Student: How does a helical minibinder grip a site where hydrophobic side chains lie among charged groups and exposed backbone? Here the site is on bacterial DNA primase.

The target sequence is: MEPQVIHLDIAKMPLTDFMKALGQEHPVAADGDLRIYNSPYDSSAKGTMVINVRTNLWRDTKSGANGGIYDLAYEMTGCANKSELNRYIAGEMNALQKKQLKAEEKTEPPKPKRKMRL

The starting binder is: LSLAELIELVLKAKGPERKKLLKLIKKRFLEEMAAIMQAAAQNGGNFDNQFGAAARYRRRRARKFRRRYRRYFRRRN

This is the structural model for those sequences.
């Protein structure tokens, strides 16, 4: 369990990791550096978002929007404040991590609670 | 063909045709992103300045997004 790295690397965070937090666990198509996703902000837009993982840039062919992770966060929130966007991105990634831990708890036998008190 | 048309084709394609379309999409995407970055530079800024200037333009669109996005914020709170 190593969540600290996510908090430190927002500007360098892979768009694919952020897409997981936004509900796109898997792209609908992939090849090399290319990933094609459904829009995270328009549920009717299937397969419209193209991400290049090498450049960490995206373009949505339906909305015409494009950019990096901050531009995607802007499309999600409508907020142009970079501090708010940093908090939004970090919050989504932390929520994803918590959802993954909660799902593991549901599907596993009860684990002993951590009793280490070092 | 446009990037959107190429994507519609690739989602239906199989085998070698799909690989061919994916290569075309990759090339088209890079061309479009390069053109966008060049246009942003001509408008007196780097990619960061695109964020500031684009934010004013996108503010009209963002009001519509904020209304659609409202249930998302409500879920988190």
């Amino acid at each position: 369990m190593e969540p600290q790295v996510i908090h430190l690397d927002i500007a360098k965070m892979p768009l694919t990791d952020f897409m997981k937090a936004l509900g796109q666990e898997h792209p609908v198509a992939a090849d090399g550096d290319l990933r094609i996703y459904n829009s995270p902000y328009d549920s009717s837009a299937k397969g419209t978002m193209v991400i290049n993982v090498r450049t960490n840039l995206w373009r949505d062919t339906k909305s015409g929007a494009n950019g990096g992770i901050y531009d995607l966060a802007y499309e999600m929130t409508g907020c142009a404040n970079k501090s708010e966007l940093n908090r939004y991105i970090a919050g989504e990634m932390n929520a994803l991590q918590k959802k993954q831990l909660k799902a593991e708890e549901k599907t596993e036998p009860p684990k002993p609670k951590r009793k280490m008190r070092l | 063909l446009s990037l959107a048309e190429l994507i519609e084709l690739v989602l239906k394609a199989k085998g070698p045709e799909r690989k061919k379309l994916l290569k075309l999409i990759k090339k088209r995407f890079l061309e479009e992103m390069a053109a966008i970055m060049q246009a942003a530079a001509q408008n007196g800024g780097n990619f960061d300045n695109q964020f500031g200037a684009a934010a004013r333009y996108r503010r009209r669109r963002a009001r519509k997004f904020r209304r659609r996005y409202r249930r998302y914020f409500r879920r988190r709170n």

Tutor: It has to cover the greasy patches while leaving polar groups a partner or access to water. Every structure and outcome we discuss is a computed view of the interface, not a laboratory measurement. Each design mutates the parent, meaning the best binder so far, and only an improvement replaces it.

Student: What about F29→I, I36→S and F73→T?

Tutor: In the binder's second helix, F29 rests against target V50, N52, L57, W58 and R59, and binder I36 meets target N66. F73 has no steady partner. The combination is expected to hurt. The binder can no longer be placed reliably, perhaps because smaller side chains leave gaps.

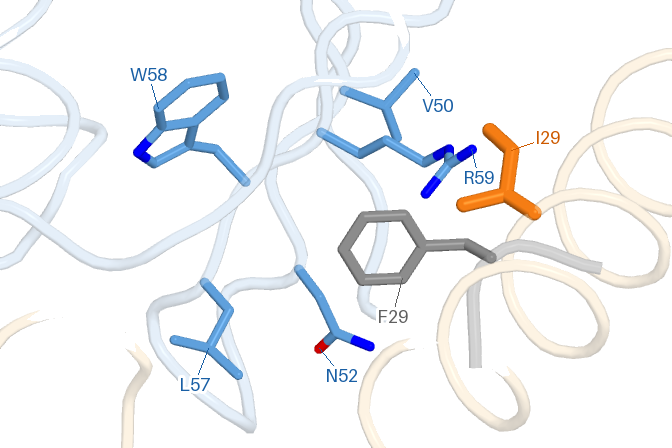
F29→I near target V50, L57 and W58, with the old side chain gray, the new one orange and target residues blue. Here and below, any dashes link polar atoms that lie close in one sampled model; the description keeps to bonds found in a majority of the models.

Student: And F29→W alone, on that same patch?

Tutor: This is expected to hurt too, and the binding position becomes uncertain. Tryptophan is aromatic but bulkier, so the patch probably selects for shape as well as hydrophobicity.

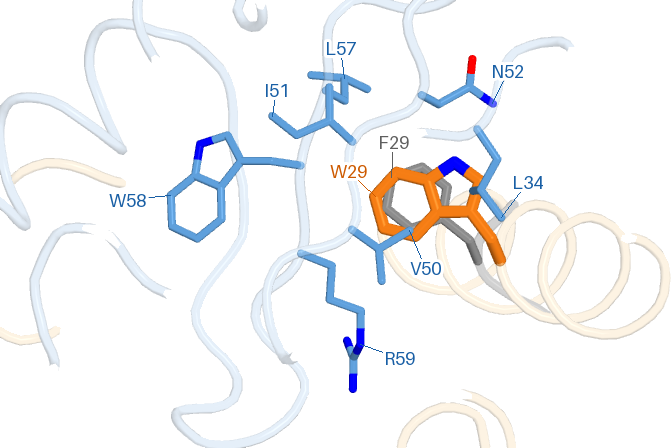
F29→W beside target V50, N52, L57, W58 and R59.

Student: How about F51→G, R61→Y and F65→Y?

Tutor: F51, in a binder loop, covers target Y70 and L85. In the third helix, R61 is free and F65 meets target Y41. Little change is expected. G51 loses the contacts, while Y61 hydrogen-bonds to the target's S63 backbone and Y65 meets target E75, so gains may offset losses.

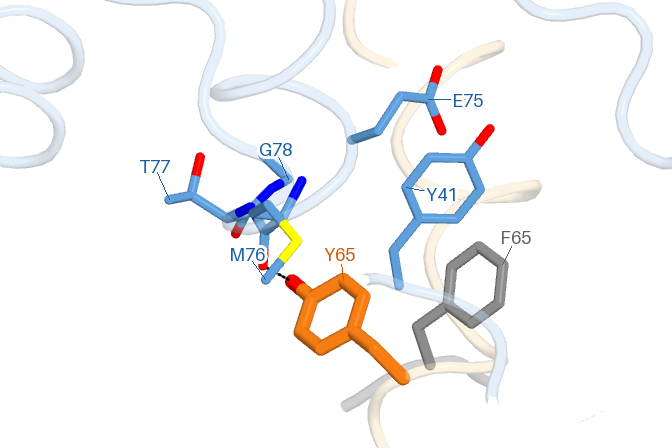
F65→Y near target Y41 and E75, with the old binder overlaid on the new pose.

Student: What do R59→Q and R66→K do?

Tutor: These third-helix arginines only graze the target, the first at Y74 and the second at T77 and G78. The predicted effect is neutral. Neither replacement holds a contact, suggesting those touches contribute little.

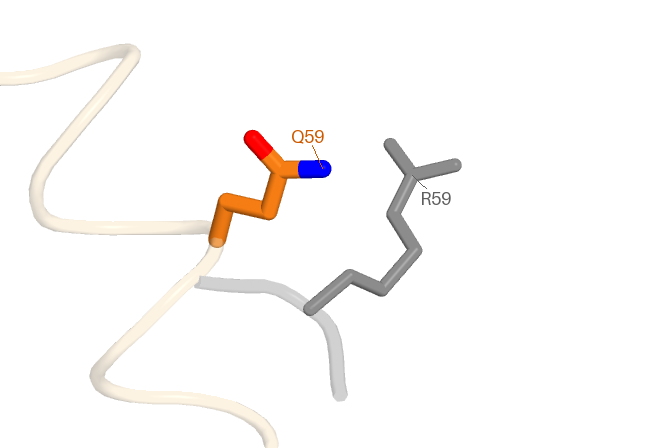
Binder R59→Q, with the old binder overlaid on the new pose.

Student: And R61→Y with R76→H?

Tutor: R61 has no partner, and R76 brushes target G91. The design comes out about level. In a shifted pose, Y61 meets target G64, F51 gains target D71 and H76 is free. However, F47 loses target L57 and F65 loses target Y41, plausibly an even trade.

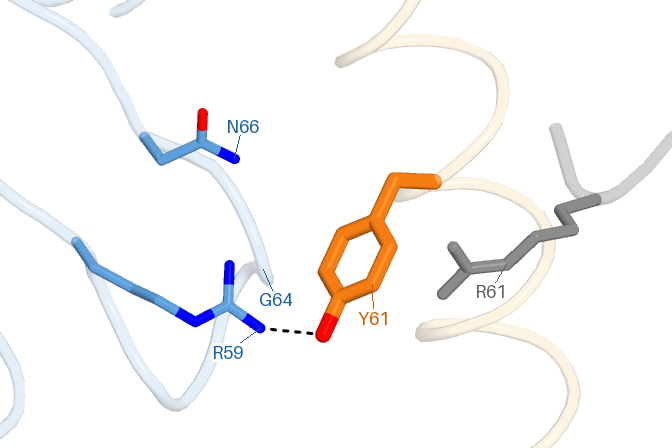
R61→Y near target R59, G64 and N66, with the old binder overlaid on the new pose.

Student: What happens with A4→P?

Tutor: A4, in the first helix, lies against target T61. The mutation is expected to hurt. No dependable placement emerges, possibly because proline, lacking a backbone NH, distorts the helix there.

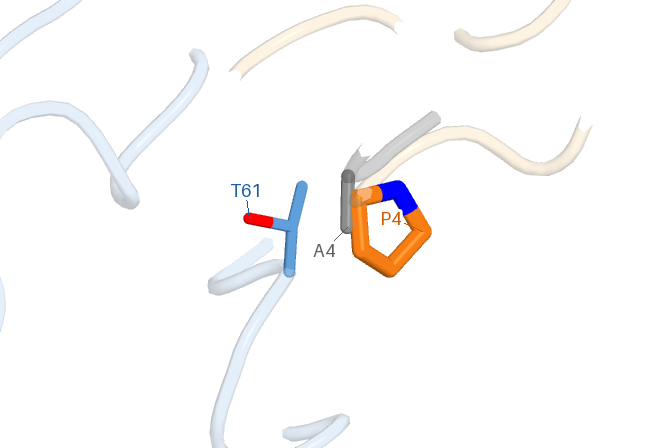
A4→P beside target T61.

Student: What about F29→M and E32→Y?

Tutor: F29 covers the patch around target V50, and E32 forms a salt bridge with target R59. Replacing both is expected to hurt, and leaves the docking uncertain. Losing the rigid ring, the charge pair or both could be responsible.

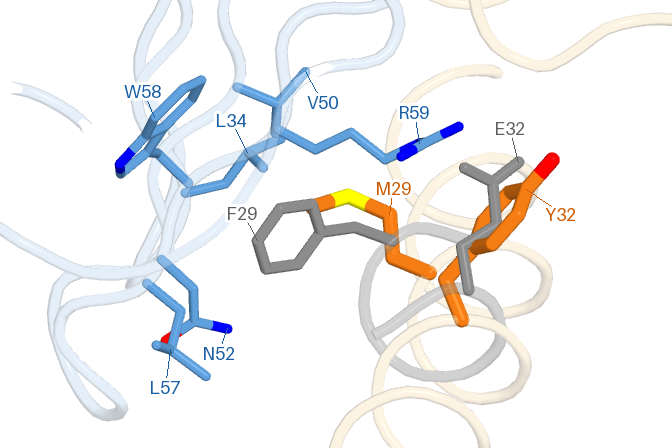
F29→M and E32→Y near target V50, W58 and R59, with the variant overlaid on the parent's pose.

Student: And D48→N?

Tutor: This binder loop residue has no steady contact, and the mutation is expected to neither help nor hurt. The pose shifts, but N48 finds no partner either. The starting binder remains the parent.

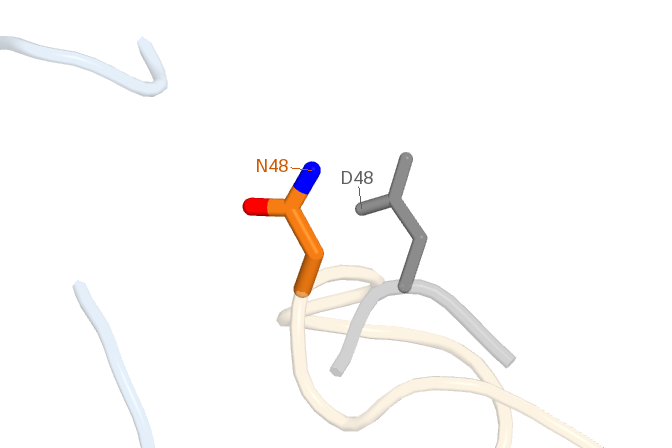
D48→N, with the old binder overlaid on the new pose.

Student: How do I7→V, K26→E and L30→N fare?

Tutor: I7, in the first helix, sits against target I36 and V50. In the second, K26 grazes target D33 and L34, and L30 grazes target N52 and R54. Together the mutations are expected to help, so all three enter the parent.

The pose shifts: N30 hydrogen-bonds to target N52, F73 reaches target M76, and V7 makes only light contacts. E26 lies near target D31 and D33, which should repel it. The new bond and placement may outweigh that, but no single mutation can take the credit.

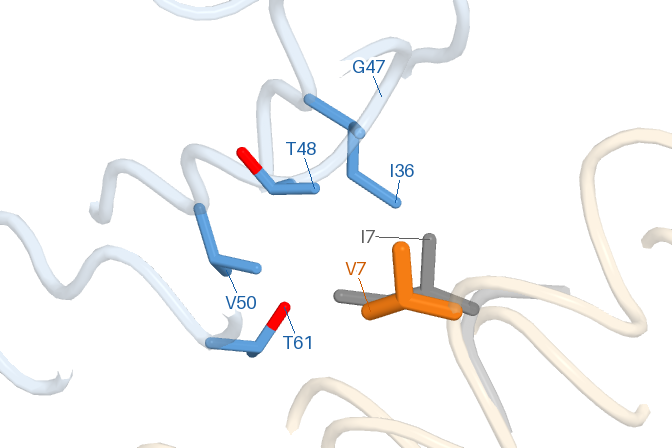
I7→V near target I36, G47, V50 and T61.

Student: From there, what about I25→W, R58→E and R70→E?

Tutor: I25 contacts target L34, R58 skims target G64 and N66, and R70 is free. This design is expected to hurt badly. It has no reliable pose. Tryptophan may crowd the interface, and the charge reversals may suit this site's acidic residues poorly.

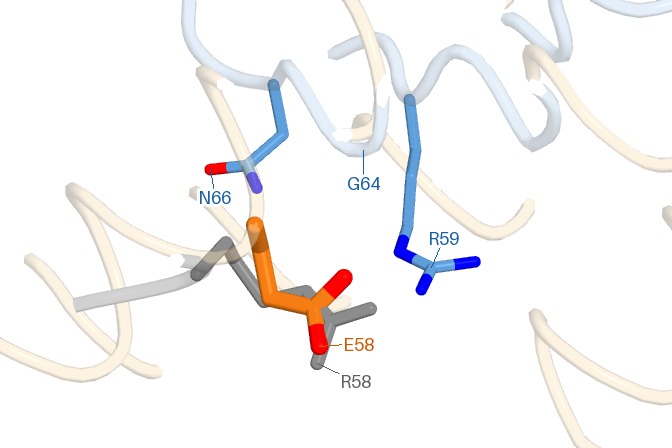
R58→E near target R59, G64 and N66, with the variant overlaid on the parent's pose.

Student: And L22→V with F47→L?

Tutor: L22, in the second helix, leans on target D31 and L34, while F47 now lacks a steady contact. The pair is expected to hurt. Placement becomes uncertain, perhaps because valine has less reach and favors helices less than leucine.

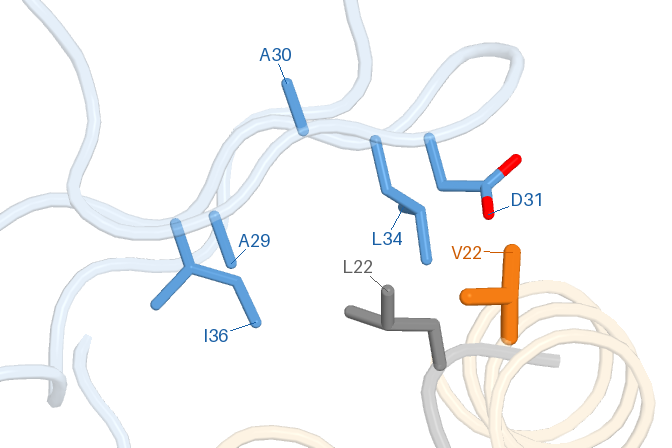
L22→V near target D31, L34 and I36.

Student: What about F73→K and N77→L, at the binder's tail?

Tutor: F73 touches target P40 and M76, and N77 is free. The prediction hardly moves. Neither new residue engages the target, though R58 gains a backbone hydrogen bond with target Y74. The tail's packing seems dispensable.

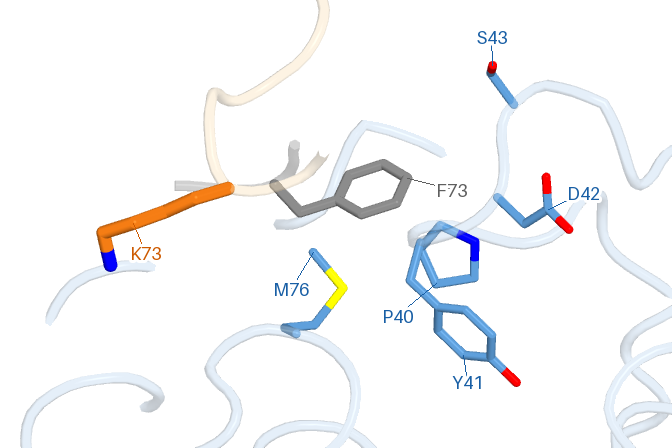
F73→K near target P40, Y41 and M76.

Student: How about F47→Y and Q50→P?

Tutor: Neither loop residue has a steady partner in the parent. The mutations are expected to help, and both are kept. P50 settles against target Y70, and Y47 brushes target L57. As the pose shifts, binder I36 gains target R59, F51 gains target K82, and R58 hydrogen-bonds to the target's N66 backbone, while F73 leaves target M76. Proline may stiffen the loop while offering its ring to the target's tyrosine, though its effect isn't isolated.

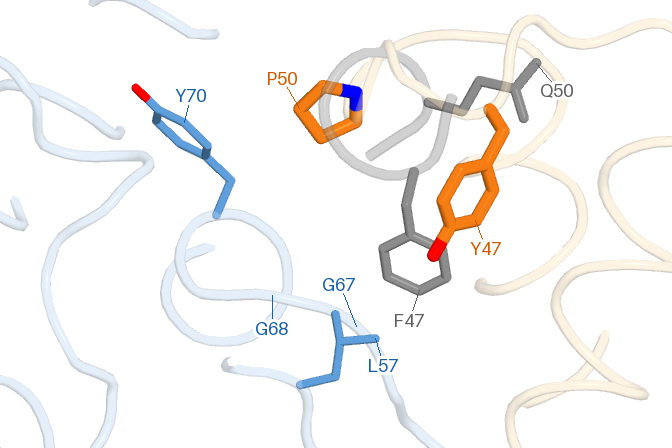
F47→Y and Q50→P near target L57, G67 and Y70.

Student: What does I25→L do?

Tutor: I25 now rests on target L34 and I36. The swap is expected to hurt. Leucine keeps both partners, and E26 even gains contact with target L34, so the contacts don't explain the result.

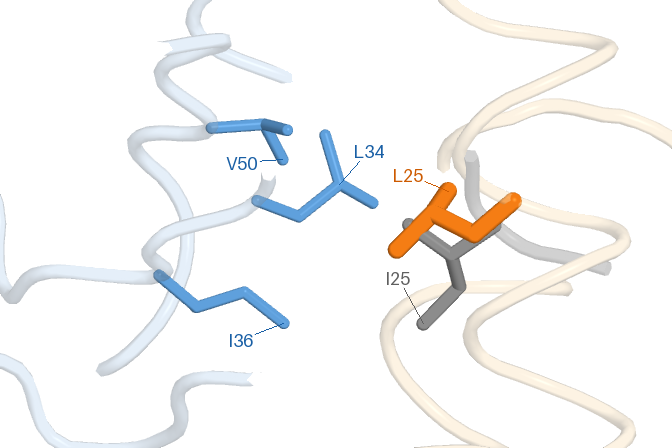
I25→L near target L34, I36 and V50.

Student: And E26→Q with F29→I?

Tutor: E26 sits near the like charge of target D33, and F29 covers target V50, N52, W58 and R59. This is expected to hurt a great deal, with no trustworthy placement left. Glutamine should ease repulsion, so losing the ring is the likelier cause, consistent with the other F29 replacements.

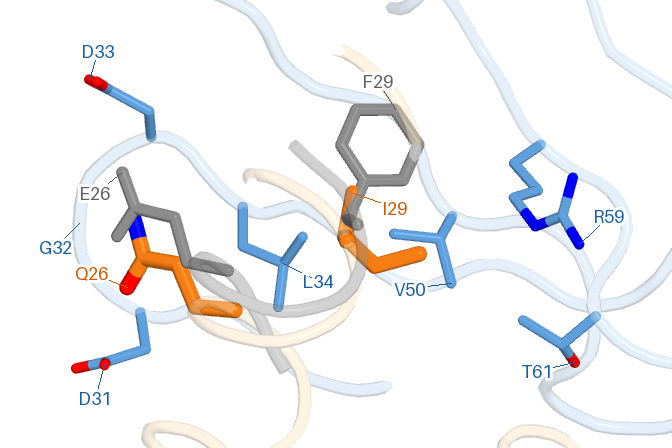
F29→I and E26→Q near target D31, D33, V50 and R59.

Student: What about F65→Y alone?

Tutor: In this parent, F65 lies along target T61, K62, S63 and G64. The mutation is expected to help and is carried forward. Tyrosine keeps that packing and adds a hydrogen bond to the target's T61 backbone, although L3 loses target R59. The added hydroxyl probably explains the gain. In the earlier, neutral design containing Y65, the ring faces a different part of the target.

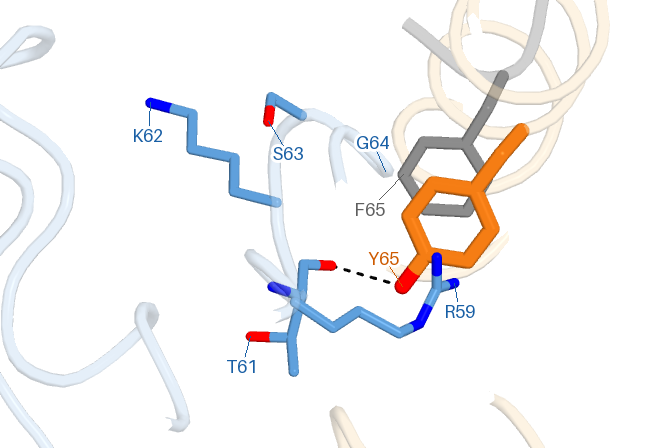
F65→Y beside target T61, K62, S63 and G64.

Student: And D48→N together with R76→H?

Tutor: Neither residue steadily touches the target. The pair is expected to help, and joins the parent. Both replacements stay free, and N30 loses its hydrogen bond to target N52, so the contacts offer no explanation. Each mutation also appears in an earlier neutral design, suggesting that context matters.

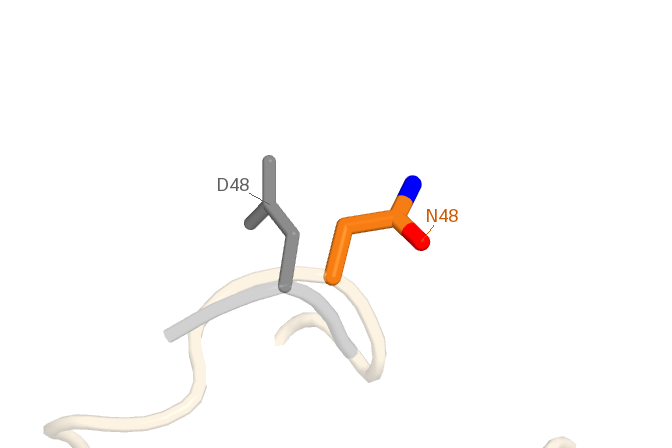
D48→N, with no target residue close enough to show.

Student: How does I25→V fare?

Tutor: I25 still contacts target L34 and I36. No real difference is expected, so isoleucine stays. Valine holds only target L34, while L3 regains target R59. Since valine is tolerated and leucine is not, branching near the backbone may matter here.

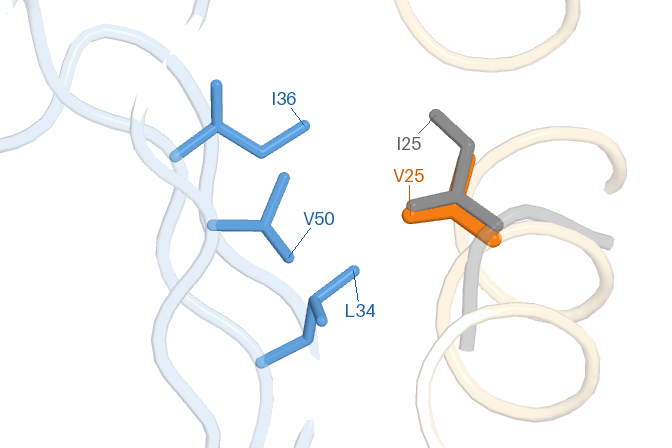
I25→V near target L34, I36 and V50.

Student: What about Q42→A and R61→Y?

Tutor: Neither Q42, in the second helix, nor R61 has a steady partner. The design is expected to hurt. A42 stays free, and Y61 only skims target R59, G64 and N66. That leaves the cause unclear, especially as Y61 also occurs in neutral designs.

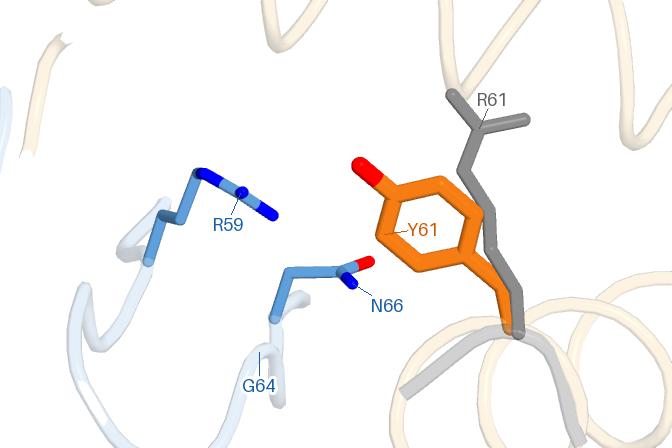
R61→Y near target R59, G64 and N66.

Student: Which design is best overall?

Tutor: The one carrying I7→V, K26→E, L30→N, F47→Y, D48→N, Q50→P, F65→Y and R76→H. It is predicted to be far better than the start, and its interface is modelled with confidence.

Its sequence is: LSLAELVELVLKAKGPERKKLLKLIEKRFNEEMAAIMQAAAQNGGNYNNPFGAAARYRRRRARKYRRRYRRYFRRHN

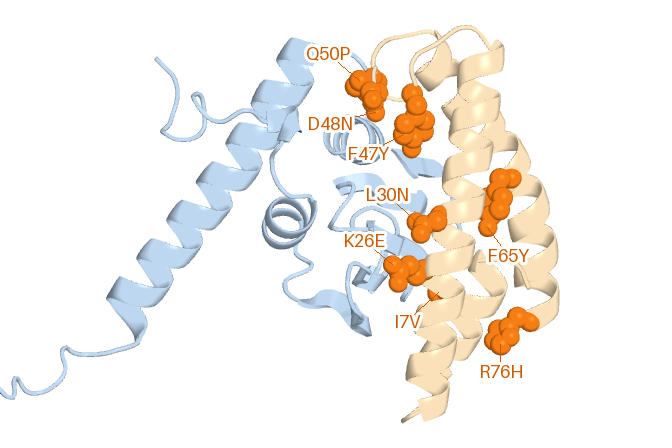
The whole final complex, with the target pale blue, the binder pale orange and side chains that differ from the start as orange spheres.

Student: So what does this target want from a binder?

Tutor: The predictions favor a hydrophobic helix face against the target's strands. That means phenylalanine at binder position 29 over target V50 and W58, with leucine at 22 and isoleucine or valine at 25 against target L34. Complementary charges border that face in the final model: E32 pairs with target R59, K19 and K23 with target D31, and, from the third helix, R58 with target D71.

They also favor rings in the binder's loop, with P50 and F51 against target Y70, and tyrosines where a ring can pack while its hydroxyl reaches backbone. Y65 does this at target T61, and in the final model Y47 does so at target G67.

The predictions argue against replacing F29, putting proline at 4 or putting leucine at 25. With less certainty, because these mutations come in groups, they also discourage shortening L22, removing the E32 charge, enlarging I25 or making R58 acidic.